Interviewer: The target is a DivIVA domain-containing protein from Nocardioides, with this sequence: MDGTYDAQAGTRFPTTKWREGYDVASVDEFVARAERAVSFRDGSVRSEDVEQVRFAPVRWRTGYDMDAVDTHLEQLASQLKGIES

The starting antibody Fv, numbered sequentially along each chain, is: VH: EVQLQESGPSLVKPSQTLSLTCSVTGDSVENNGWSWIRKFPGNKLEYMGYISDEGETGYHPSLKSRISITRDTSKNQHYLQLSSVTTEDTATYYCANEYLDYWGEGTLVTVSA VL: DIVLTQSPATLSVTPGDSVSLSCRASQSVSKSLHWYQQKSHESPRLLIKYISDRESGIPSRFSGSGSGTDFTLSINSVETEDFGMYFCQQSKGGIDTFGGGTKLEIK

Folding the sequences together gives this model.
């Protein structure tokens, strides 16, 4: 994972205010579900769900860096595809 | 539905301050961010700056010393002031929302002696 | 500043032709690249947001593609109402920038 998140600050991904980003709550909720699906191998989130997810953009307020989130989603989708096959 | 309308003078003399008003209907001005954009003769668009839903501003670096964007929540309006204008500030001025999906009709401002 | 370079500057076509308009960014804008149409005496109209998402009410002959720094607006079977200016815009940075525009005109 190429993320630069700060566990002490409690964020999963780098945040941004001056750049357009993704809504933090929405990303945290989905990524937590997808990571649990990878760990438990229970099919609760499928690779196509990860490929299709869309997060609301935010401007001029704190959001997650889009590139960091998208990179992590690609990794999750790949992991889920491996489980599904 | 959000609607935006610019108003202000169509002619301003060099060295004066250009002042424009954007009237907002269909949403409260404090619930969104708002932008000003201008189009020069020759079809070049320039993003001038914004005011956020929390009242913070950001400005194009070339305008930073001359521009002010403010709002008045009681009137549901936001404003552009551009000081020390020259003929190079002649343009059509637009207000828009945060995501630039709603635009006003635009107002032509000519700077001429 | 993120510079957006549009090409060609002018595109002369006959209705029914299919065309592609290019926008190149000086640095990555991620997915924050949008396309606008502006006809004479009108305000800009959002066509495509976030590279490929058509705005409500935009005909399906308009589509967007690309990634990072290289983006394309495609118009399949140009109609007479499509003539006008086309601009790309980025919202990745704190200050948005627009491309210089492509004029789509009748041949």
């Amino acid at each position: 994972m190429d993320g630069t998140y700060d566990a002490q600050a409690g964020t999963r991904f780098p945040t941004t205010k001056w750049r357009e980003g993704y809504d933090v709550a929405s990303v945290d909720e989905f990524v937590a579900r997808a990571e649990r699906a990878v760990s438990f191998r229970d099919g609760s989130v499928r690779s196509e769900d990860v490929e299709q997810v869309r997060f609301a953009p935010v401007r001029w307020r704190t959001g997650y860096d889009m590139d960091a989130v998208d990179t992590h989603l690609e990794q999750l989708a790949s992991q889920l595809k491996g489980i599904e096959s | 539905e959000v609607q935006l309308q610019e108003s202000g003078p169509s002619l301003v003399k060099p060295s004066q301050t250009l002042s424009l008003t954007c009237s907002v209907t269909g949403d409260s001005v404090e619930n969104n961010g708002w932008s000003w954009i201008r189009k020069f003769p020759g079809n070049k668009l320039e993003y001038m700056g914004y005011i956020s839903d929390e009242g913070e501003t950001g400005y194009h670096p070339s305008l930073k010393s001359r521009i002010s964007i403010t709002r008045d929540t009681s009137k549901n309006q936001h404003y552009l002031q551009l000081s020390s204008v020259t003929t190079e500030d002649t343009a059509t001025y637009y207000c828009a929302n945060e995501y630039l999906d709603y635009w006003g009709e635009g107002t032509l401002v000519t700077v001429s002696a | 500043d993120i510079v957006l370079t549009q090409s060609p500057a002018t595109l002369s076509v006959t209705p029914g032709d299919s065309v592609s308009l290019s926008c190149r960014a000086s640095q990555s804008v991620s997915k924050s690249l949008h396309w606008y149409q502006q006809k004479s005496h009108e305000s800009p109209r959002l066509l495509i947001k976030y590279i490929s998402d058509r705005e409500s009410g935009i005909p399906s002959r308009f589509s967007g593609s690309g990634s990072g720094t290289d983006f394309t607006l495609s118009i399949n079977s140009v109609e007479t109402e499509d003539f006008g200016m086309y601009f790309c815009q980025q919202s990745k940075g704190g200050i948005d920038t627009f491309g210089g525009g492509t004029k789509l005109e009748i041949k």

All structures and binding outcomes here are computed predictions, not laboratory measurements.

Heavy-chain Gly33 only grazes the target's Trp60. Should I worry that Gly33→Arg might wreck binding?

Designer: Yes, binding is predicted to worsen, so the starting design remains our template. The arginine hydrogen-bonds to the backbone of target Arg59 and rests against Trp60, but it sits near the target's positive Arg61, and heavy-chain Ser52 loses its contact with Trp60. Repulsion and crowding may outweigh the gains.

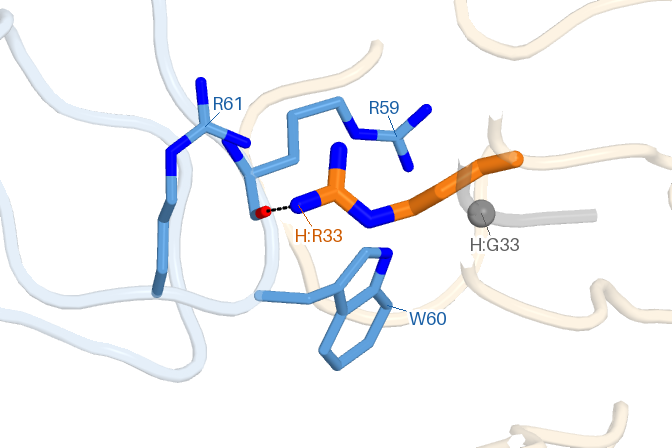
Heavy-chain Gly33→Arg, with the old residue in gray, the new one in orange, and target Arg59, Trp60 and Arg61 in blue. The close-ups each come from a single predicted structure, whose polar contacts are dashed; the text follows the consensus of the predictions, so the two can differ.

Interviewer: Take heavy-chain Glu56→Gln with light-chain Ser32→Tyr, Asp53→Tyr and Gly94→Trp. On the target, the two acids pair with Lys17 and Arg54 respectively, the serine hydrogen-bonds to Glu20, and the glycine bonds backbone to backbone with Trp18. Is this variant stronger or weaker than the template?

Designer: Weaker, by prediction. It has no reliable placement on the target, so its contacts are unknown. Giving up salt bridges while adding bulky rings could be costly, but no single substitution can be blamed.

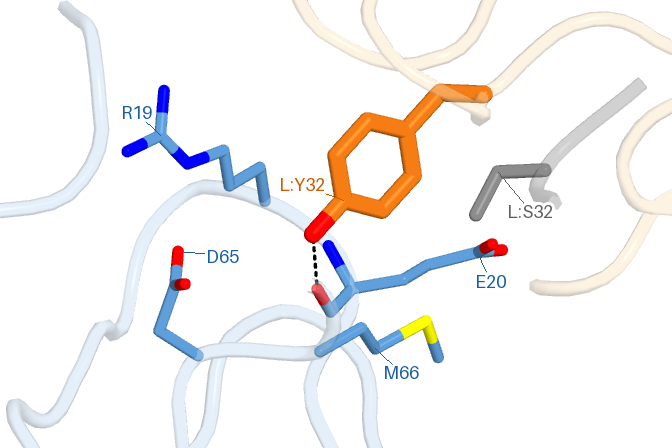
Light-chain Ser32→Tyr with target Arg19, Glu20, Asp65 and Met66.

Interviewer: Heavy-chain Glu98 makes a backbone hydrogen bond to target Arg59 and lies against it and Trp60. Heavy-chain Tyr99 also touches Arg59 and bonds to the backbone of target Pro57. Is binding enhanced by Glu98→Asp with Tyr99→Phe?

Designer: Yes, predicted binding is enhanced, and this becomes the template. Asp98 keeps the backbone bond and the Trp60 contact, while Phe99 nestles against Pro57 and Arg59. Nonpolar packing may serve better there than the tyrosine's hydroxyl, though the shorter acid could also contribute.

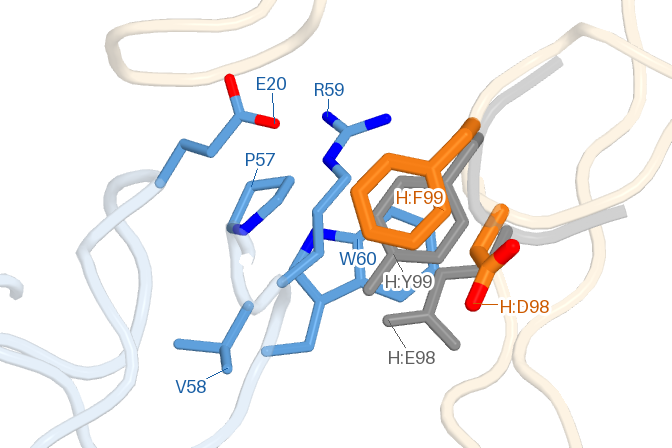
Heavy-chain Tyr99→Phe and Glu98→Asp with target Pro57, Arg59 and Trp60.

Interviewer: Heavy-chain Glu54 brushes target Lys17, and light-chain Ser32 hydrogen-bonds to target Glu20. Hypothetically, would Glu54→Ala with Ser32→Ala make binding worse or better?

Designer: Worse, in the prediction. Ala54 has no lasting target contact, and Ala32 hardly reaches Glu20. Losing the serine's hydroxyl seems the likelier cause, but this variant doesn't separate the two.

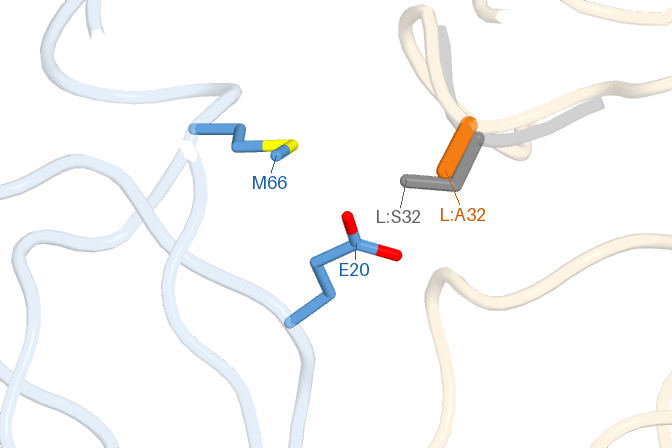
Light-chain Ser32→Ala with target Glu20 and Met66.

Interviewer: Light-chain Lys31 pairs with target Asp70 in the starting design, but in this template it lies near the target's like-charged Arg54. Would Lys31→Asn help or hurt?

Designer: It is predicted to hurt badly. No dependable bound structure emerges to explain why. Relieving repulsion sounds attractive, but the lysine's reach or charge apparently matters more, perhaps because it can engage Asp70.

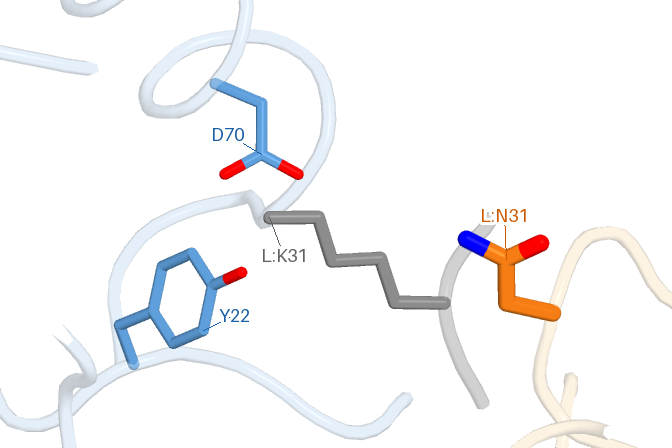
Light-chain Lys31→Asn with target Tyr22 and Asp70.

Interviewer: Consider heavy-chain Tyr50→Gly with light-chain Ser32→Gly, Tyr50→Asp and Lys92→Thr. The heavy-chain tyrosine leans on target Trp60. The serine and light-chain tyrosine hydrogen-bond to target Glu20, with that ring covering Glu20 and Pro57. The lysine bonds backbone to backbone with Glu20, pairs with target Asp67 and sits near target Arg19. Should I be worried?

Designer: Yes, predicted binding is far worse, and the variant cannot be placed with confidence. Stripping out rings and putting an acid beside Glu20 are plausible causes.

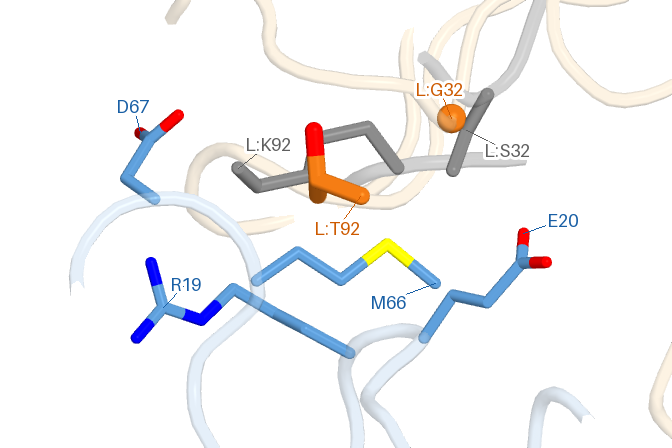
Light-chain Lys92→Thr and Ser32→Gly with target Arg19, Glu20, Met66 and Asp67.

Interviewer: Light-chain Lys92→Trp alone replaces that same lysine beside target Arg19, Glu20 and Asp67. Is that a stronger or weaker binder?

Designer: Stronger, as modelled, and it becomes the template. Trp92 gives up the salt bridge and backbone bond but spreads across target Arg19 and Met66. Light-chain Lys31 now hydrogen-bonds to target Tyr22 and pairs with Asp70. A broad, neutral ring probably suits that arginine and methionine better than another positive charge does.

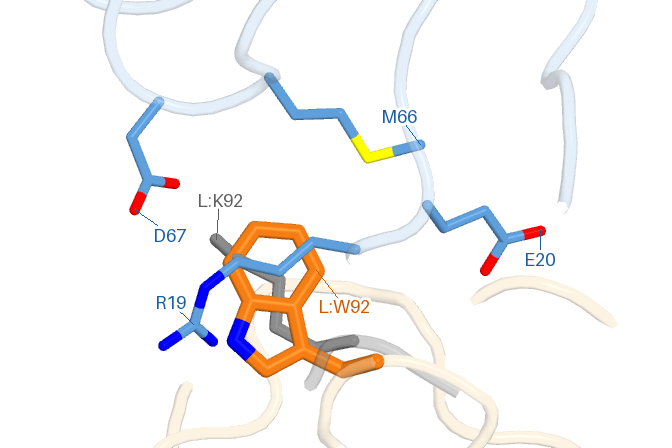
Light-chain Lys92→Trp with target Arg19, Glu20, Met66 and Asp67.

Interviewer: In this template, light-chain Gly94 has no persistent target contact. Does Gly94→Pro enhance binding?

Designer: No, predicted binding is essentially unaltered, so the template keeps glycine. The proline settles against target Trp18, but that contact seems to bring little net benefit.

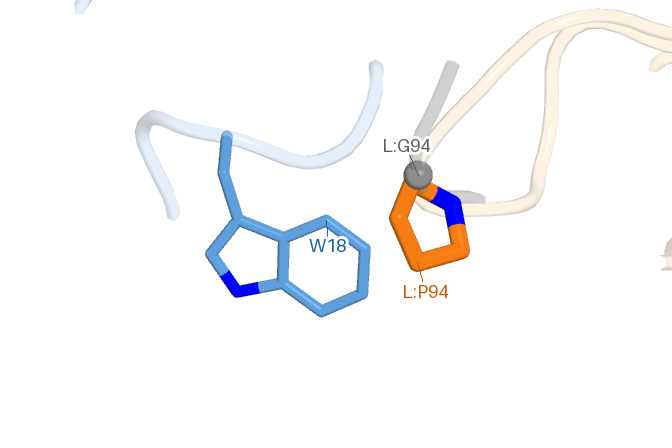
Light-chain Gly94→Pro with target Trp18.

Interviewer: Heavy-chain Gly33 still skims target Trp60, and light-chain Ser91 hydrogen-bonds to target Glu20. Would Gly33→Tyr with Ser91→Asn make binding worse or better?

Designer: Far worse, by prediction. Tyr33 meets Trp60, and Asn91 touches target Arg59 but lacks the Glu20 bond. Light-chain Trp92 gains a backbone bond with Glu20, yet heavy-chain Glu56 and Asp98 lose target Lys17 and Trp60 respectively. Both substituted sites may prefer small residues, which would fit the earlier arginine at position 33.

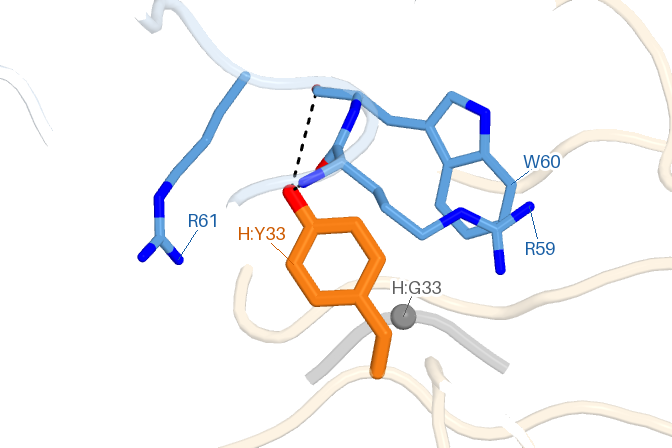
Heavy-chain Gly33→Tyr with target Arg59, Trp60 and Arg61.

Interviewer: Now take heavy-chain Tyr50→Ser with light-chain Ser32→Tyr, Tyr50→Glu and Asp53→Asn. In order, the old residues contact the target at Trp60, at Glu20, at Glu20 and Pro57, and at Arg54. Would that help or hurt?

Designer: It is expected to hurt greatly. Without a trustworthy bound structure, I can only suggest that bulk and negative charge around Glu20 disrupt its hydrogen bonds, while the asparagine forfeits a salt bridge.

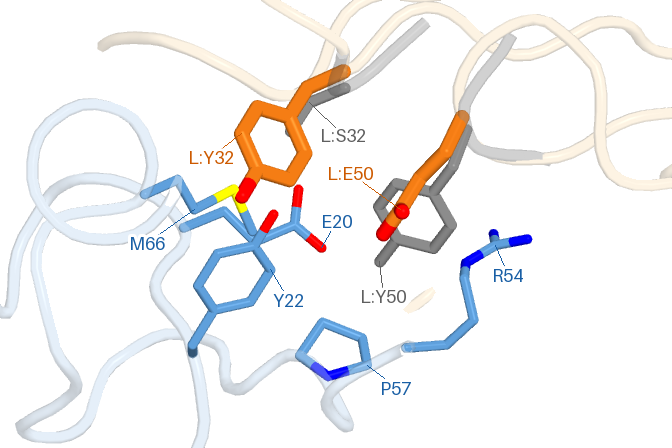
Light-chain Tyr50→Glu and Ser32→Tyr, laid onto the template's pose, with target Glu20, Tyr22, Arg54 and Pro57.

Interviewer: What about heavy-chain Trp34→Ile, Tyr50→Leu and Glu56→Tyr with light-chain Lys31→Tyr? Trp34 grazes target Trp60, Tyr50 presses on it, and Glu56 pairs with target Lys17. Lys31 holds target Tyr22 and Asp70. Should I fear for binding?

Designer: Yes, it is predicted to fall sharply, and the new contacts are too uncertain to describe. Losing Lys31 is a reasonable suspect, given the asparagine result, but the heavy-chain substitutions may contribute.

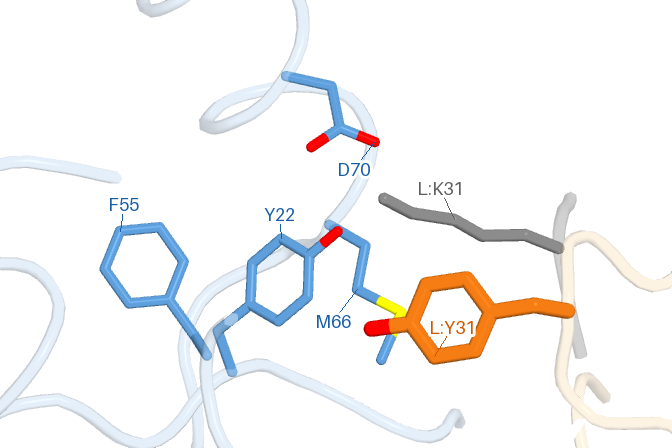
Light-chain Lys31→Tyr with target Tyr22, Phe55, Met66 and Asp70.

Interviewer: Another variant combines heavy-chain Ser52→Gln and Asp98→Glu with light-chain Gly94→Pro and Asp96→Leu. Ser52 and Asp98 touch target Trp60, Asp98 has its backbone bond to target Arg59, Gly94 has no regular partner, and Asp96 forms a salt bridge with Arg59. Stronger or weaker?

Designer: Stronger in the prediction, so all four enter the template. Gln52 bonds to Arg59's backbone, and Glu98 keeps the aspartate's contacts. Pro94's backbone hydrogen-bonds to Trp60, while Leu96 and heavy-chain Tyr47 close against that ring. Light-chain Tyr50 and Ser91 gain hydrogen bonds to Arg59, although heavy-chain Glu56 and Phe99 lose target Lys17 and Val58 respectively. Enclosing Trp60 and giving Arg59 neutral partners may repay the lost salt bridges, but the credit belongs to the combination.

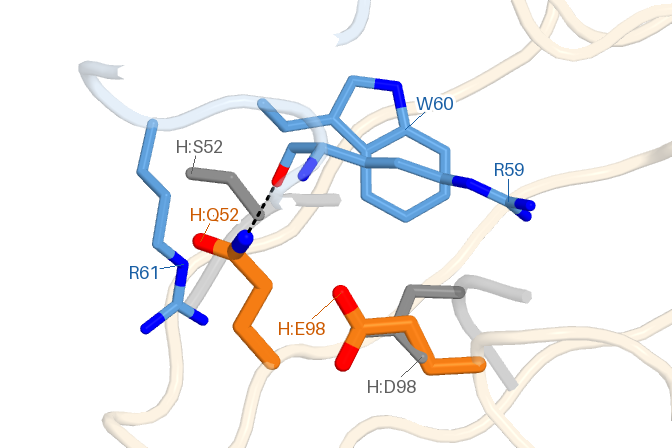
Heavy-chain Asp98→Glu and Ser52→Gln with target Arg59, Trp60 and Arg61.

Interviewer: Heavy-chain Asn31 makes no consistent contact with the target. Is binding enhanced by Asn31→Asp?

Designer: No, computed binding is about the same, and the template stays. Heavy-chain Gln52 picks up a bond to the backbone of target Trp60, but the aspartate itself finds no partner, probably lying too far away to matter.

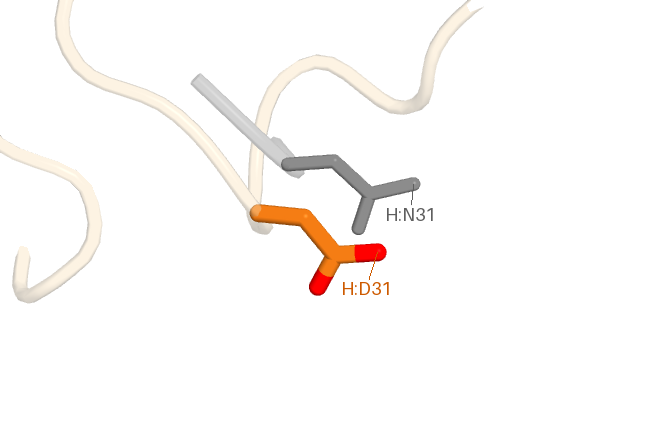
Heavy-chain Asn31→Asp, with no target residue close enough to be drawn.

Interviewer: Heavy-chain Tyr50 still rests on target Trp60. Hypothetically, would Tyr50→Ser alone make binding worse or better?

Designer: Neither, as predicted, so tyrosine stays. The serine touches Trp60 and hydrogen-bonds to target Arg59. Heavy-chain Tyr47 and Glu98 trade their Trp60 packing for a hydrogen bond and a salt bridge to Arg59, and light-chain Tyr50 leaves target Pro57. The polar gains may balance the lost packing.

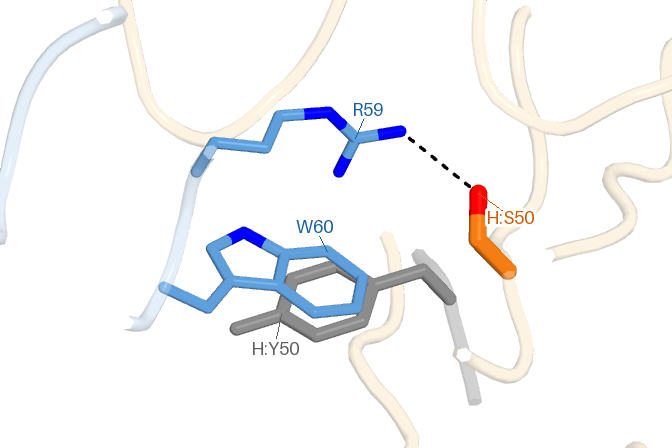
Heavy-chain Tyr50→Ser with target Arg59 and Trp60.

Interviewer: Light-chain His34 just reaches target Arg59, and light-chain Asp53 pairs with target Arg54. Would His34→Trp with Asp53→Tyr help or hurt?

Designer: The prediction is that it hurts a great deal. Trp34 still only brushes Arg59, and Tyr53 lies against Arg54 without the charge pairing. Heavy-chain Gln52 and light-chain Tyr50 lose their bonds to Arg59. Those losses appear to outweigh new salt bridges from heavy-chain Glu56 and Glu98 to target Lys17 and Arg61.

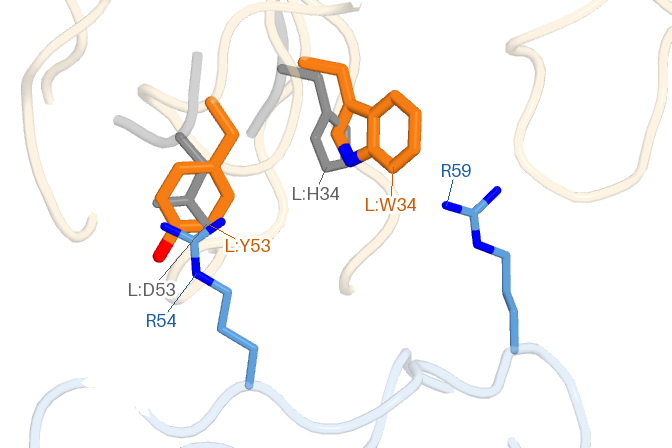
Light-chain Asp53→Tyr and His34→Trp with target Arg54 and Arg59.

Interviewer: Heavy-chain Gln52 hydrogen-bonds to the backbone of target Arg59. Should Gln52→Asn worry me?

Designer: Yes, binding is predicted to worsen. The shorter amide bonds to the backbone of target Trp60 instead, and heavy-chain Tyr47 loses that ring. Heavy-chain Glu56 and Glu98 gain contacts with target Lys17 and Arg59, but glutamine's reach seems to support a better arrangement.

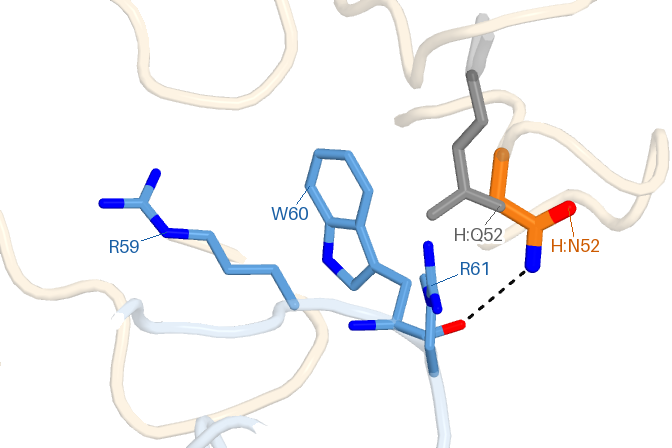
Heavy-chain Gln52→Asn with target Arg59, Trp60 and Arg61.

Interviewer: Which design comes out best overall?

Designer: The one carrying heavy-chain Ser52→Gln and Tyr99→Phe with light-chain Lys92→Trp, Gly94→Pro and Asp96→Leu. Heavy-chain position 98 is back to glutamate. It is predicted to bind far better than the start, with moderate confidence in the modelled interface.

Its sequence is: VH: EVQLQESGPSLVKPSQTLSLTCSVTGDSVENNGWSWIRKFPGNKLEYMGYIQDEGETGYHPSLKSRISITRDTSKNQHYLQLSSVTTEDTATYYCANEFLDYWGEGTLVTVSA VL: DIVLTQSPATLSVTPGDSVSLSCRASQSVSKSLHWYQQKSHESPRLLIKYISDRESGIPSRFSGSGSGTDFTLSINSVETEDFGMYFCQQSWGPILTFGGGTKLEIK

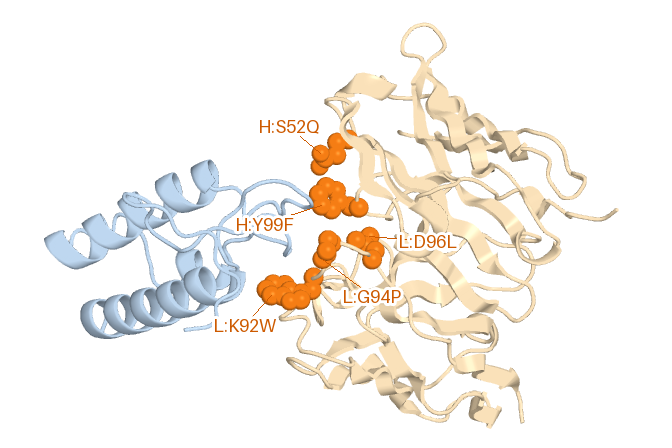
The whole final complex, with the target pale blue, the binder pale orange and side chains that differ from the start as orange spheres.

Interviewer: So what does this target want from a binder?

Designer: The predictions favor nonpolar surroundings for target Trp60, supplied by heavy-chain Tyr47 and Tyr50 and light-chain Leu96, with a backbone bond from light-chain Pro94. Serine is tolerated at heavy-chain 50. At target Arg59, they favor hydrogen bonds from heavy-chain Gln52 and Glu98 and light-chain Tyr50 and Ser91, with heavy-chain Phe99 alongside.

On the light chain, they favor hydroxyls at 32, 50 and 91 for target Glu20, a large aromatic at 92 for target Arg19 and Met66, lysine at 31 for target Tyr22 and Asp70, and an acid at 53 for target Arg54.

They argue against replacing light-chain Lys31, shortening heavy-chain Gln52 or putting a large residue at heavy-chain 33. Crowding target Glu20, facing it with an acid and removing light-chain Asp53 also look unfavorable, though that evidence comes only from combined substitutions.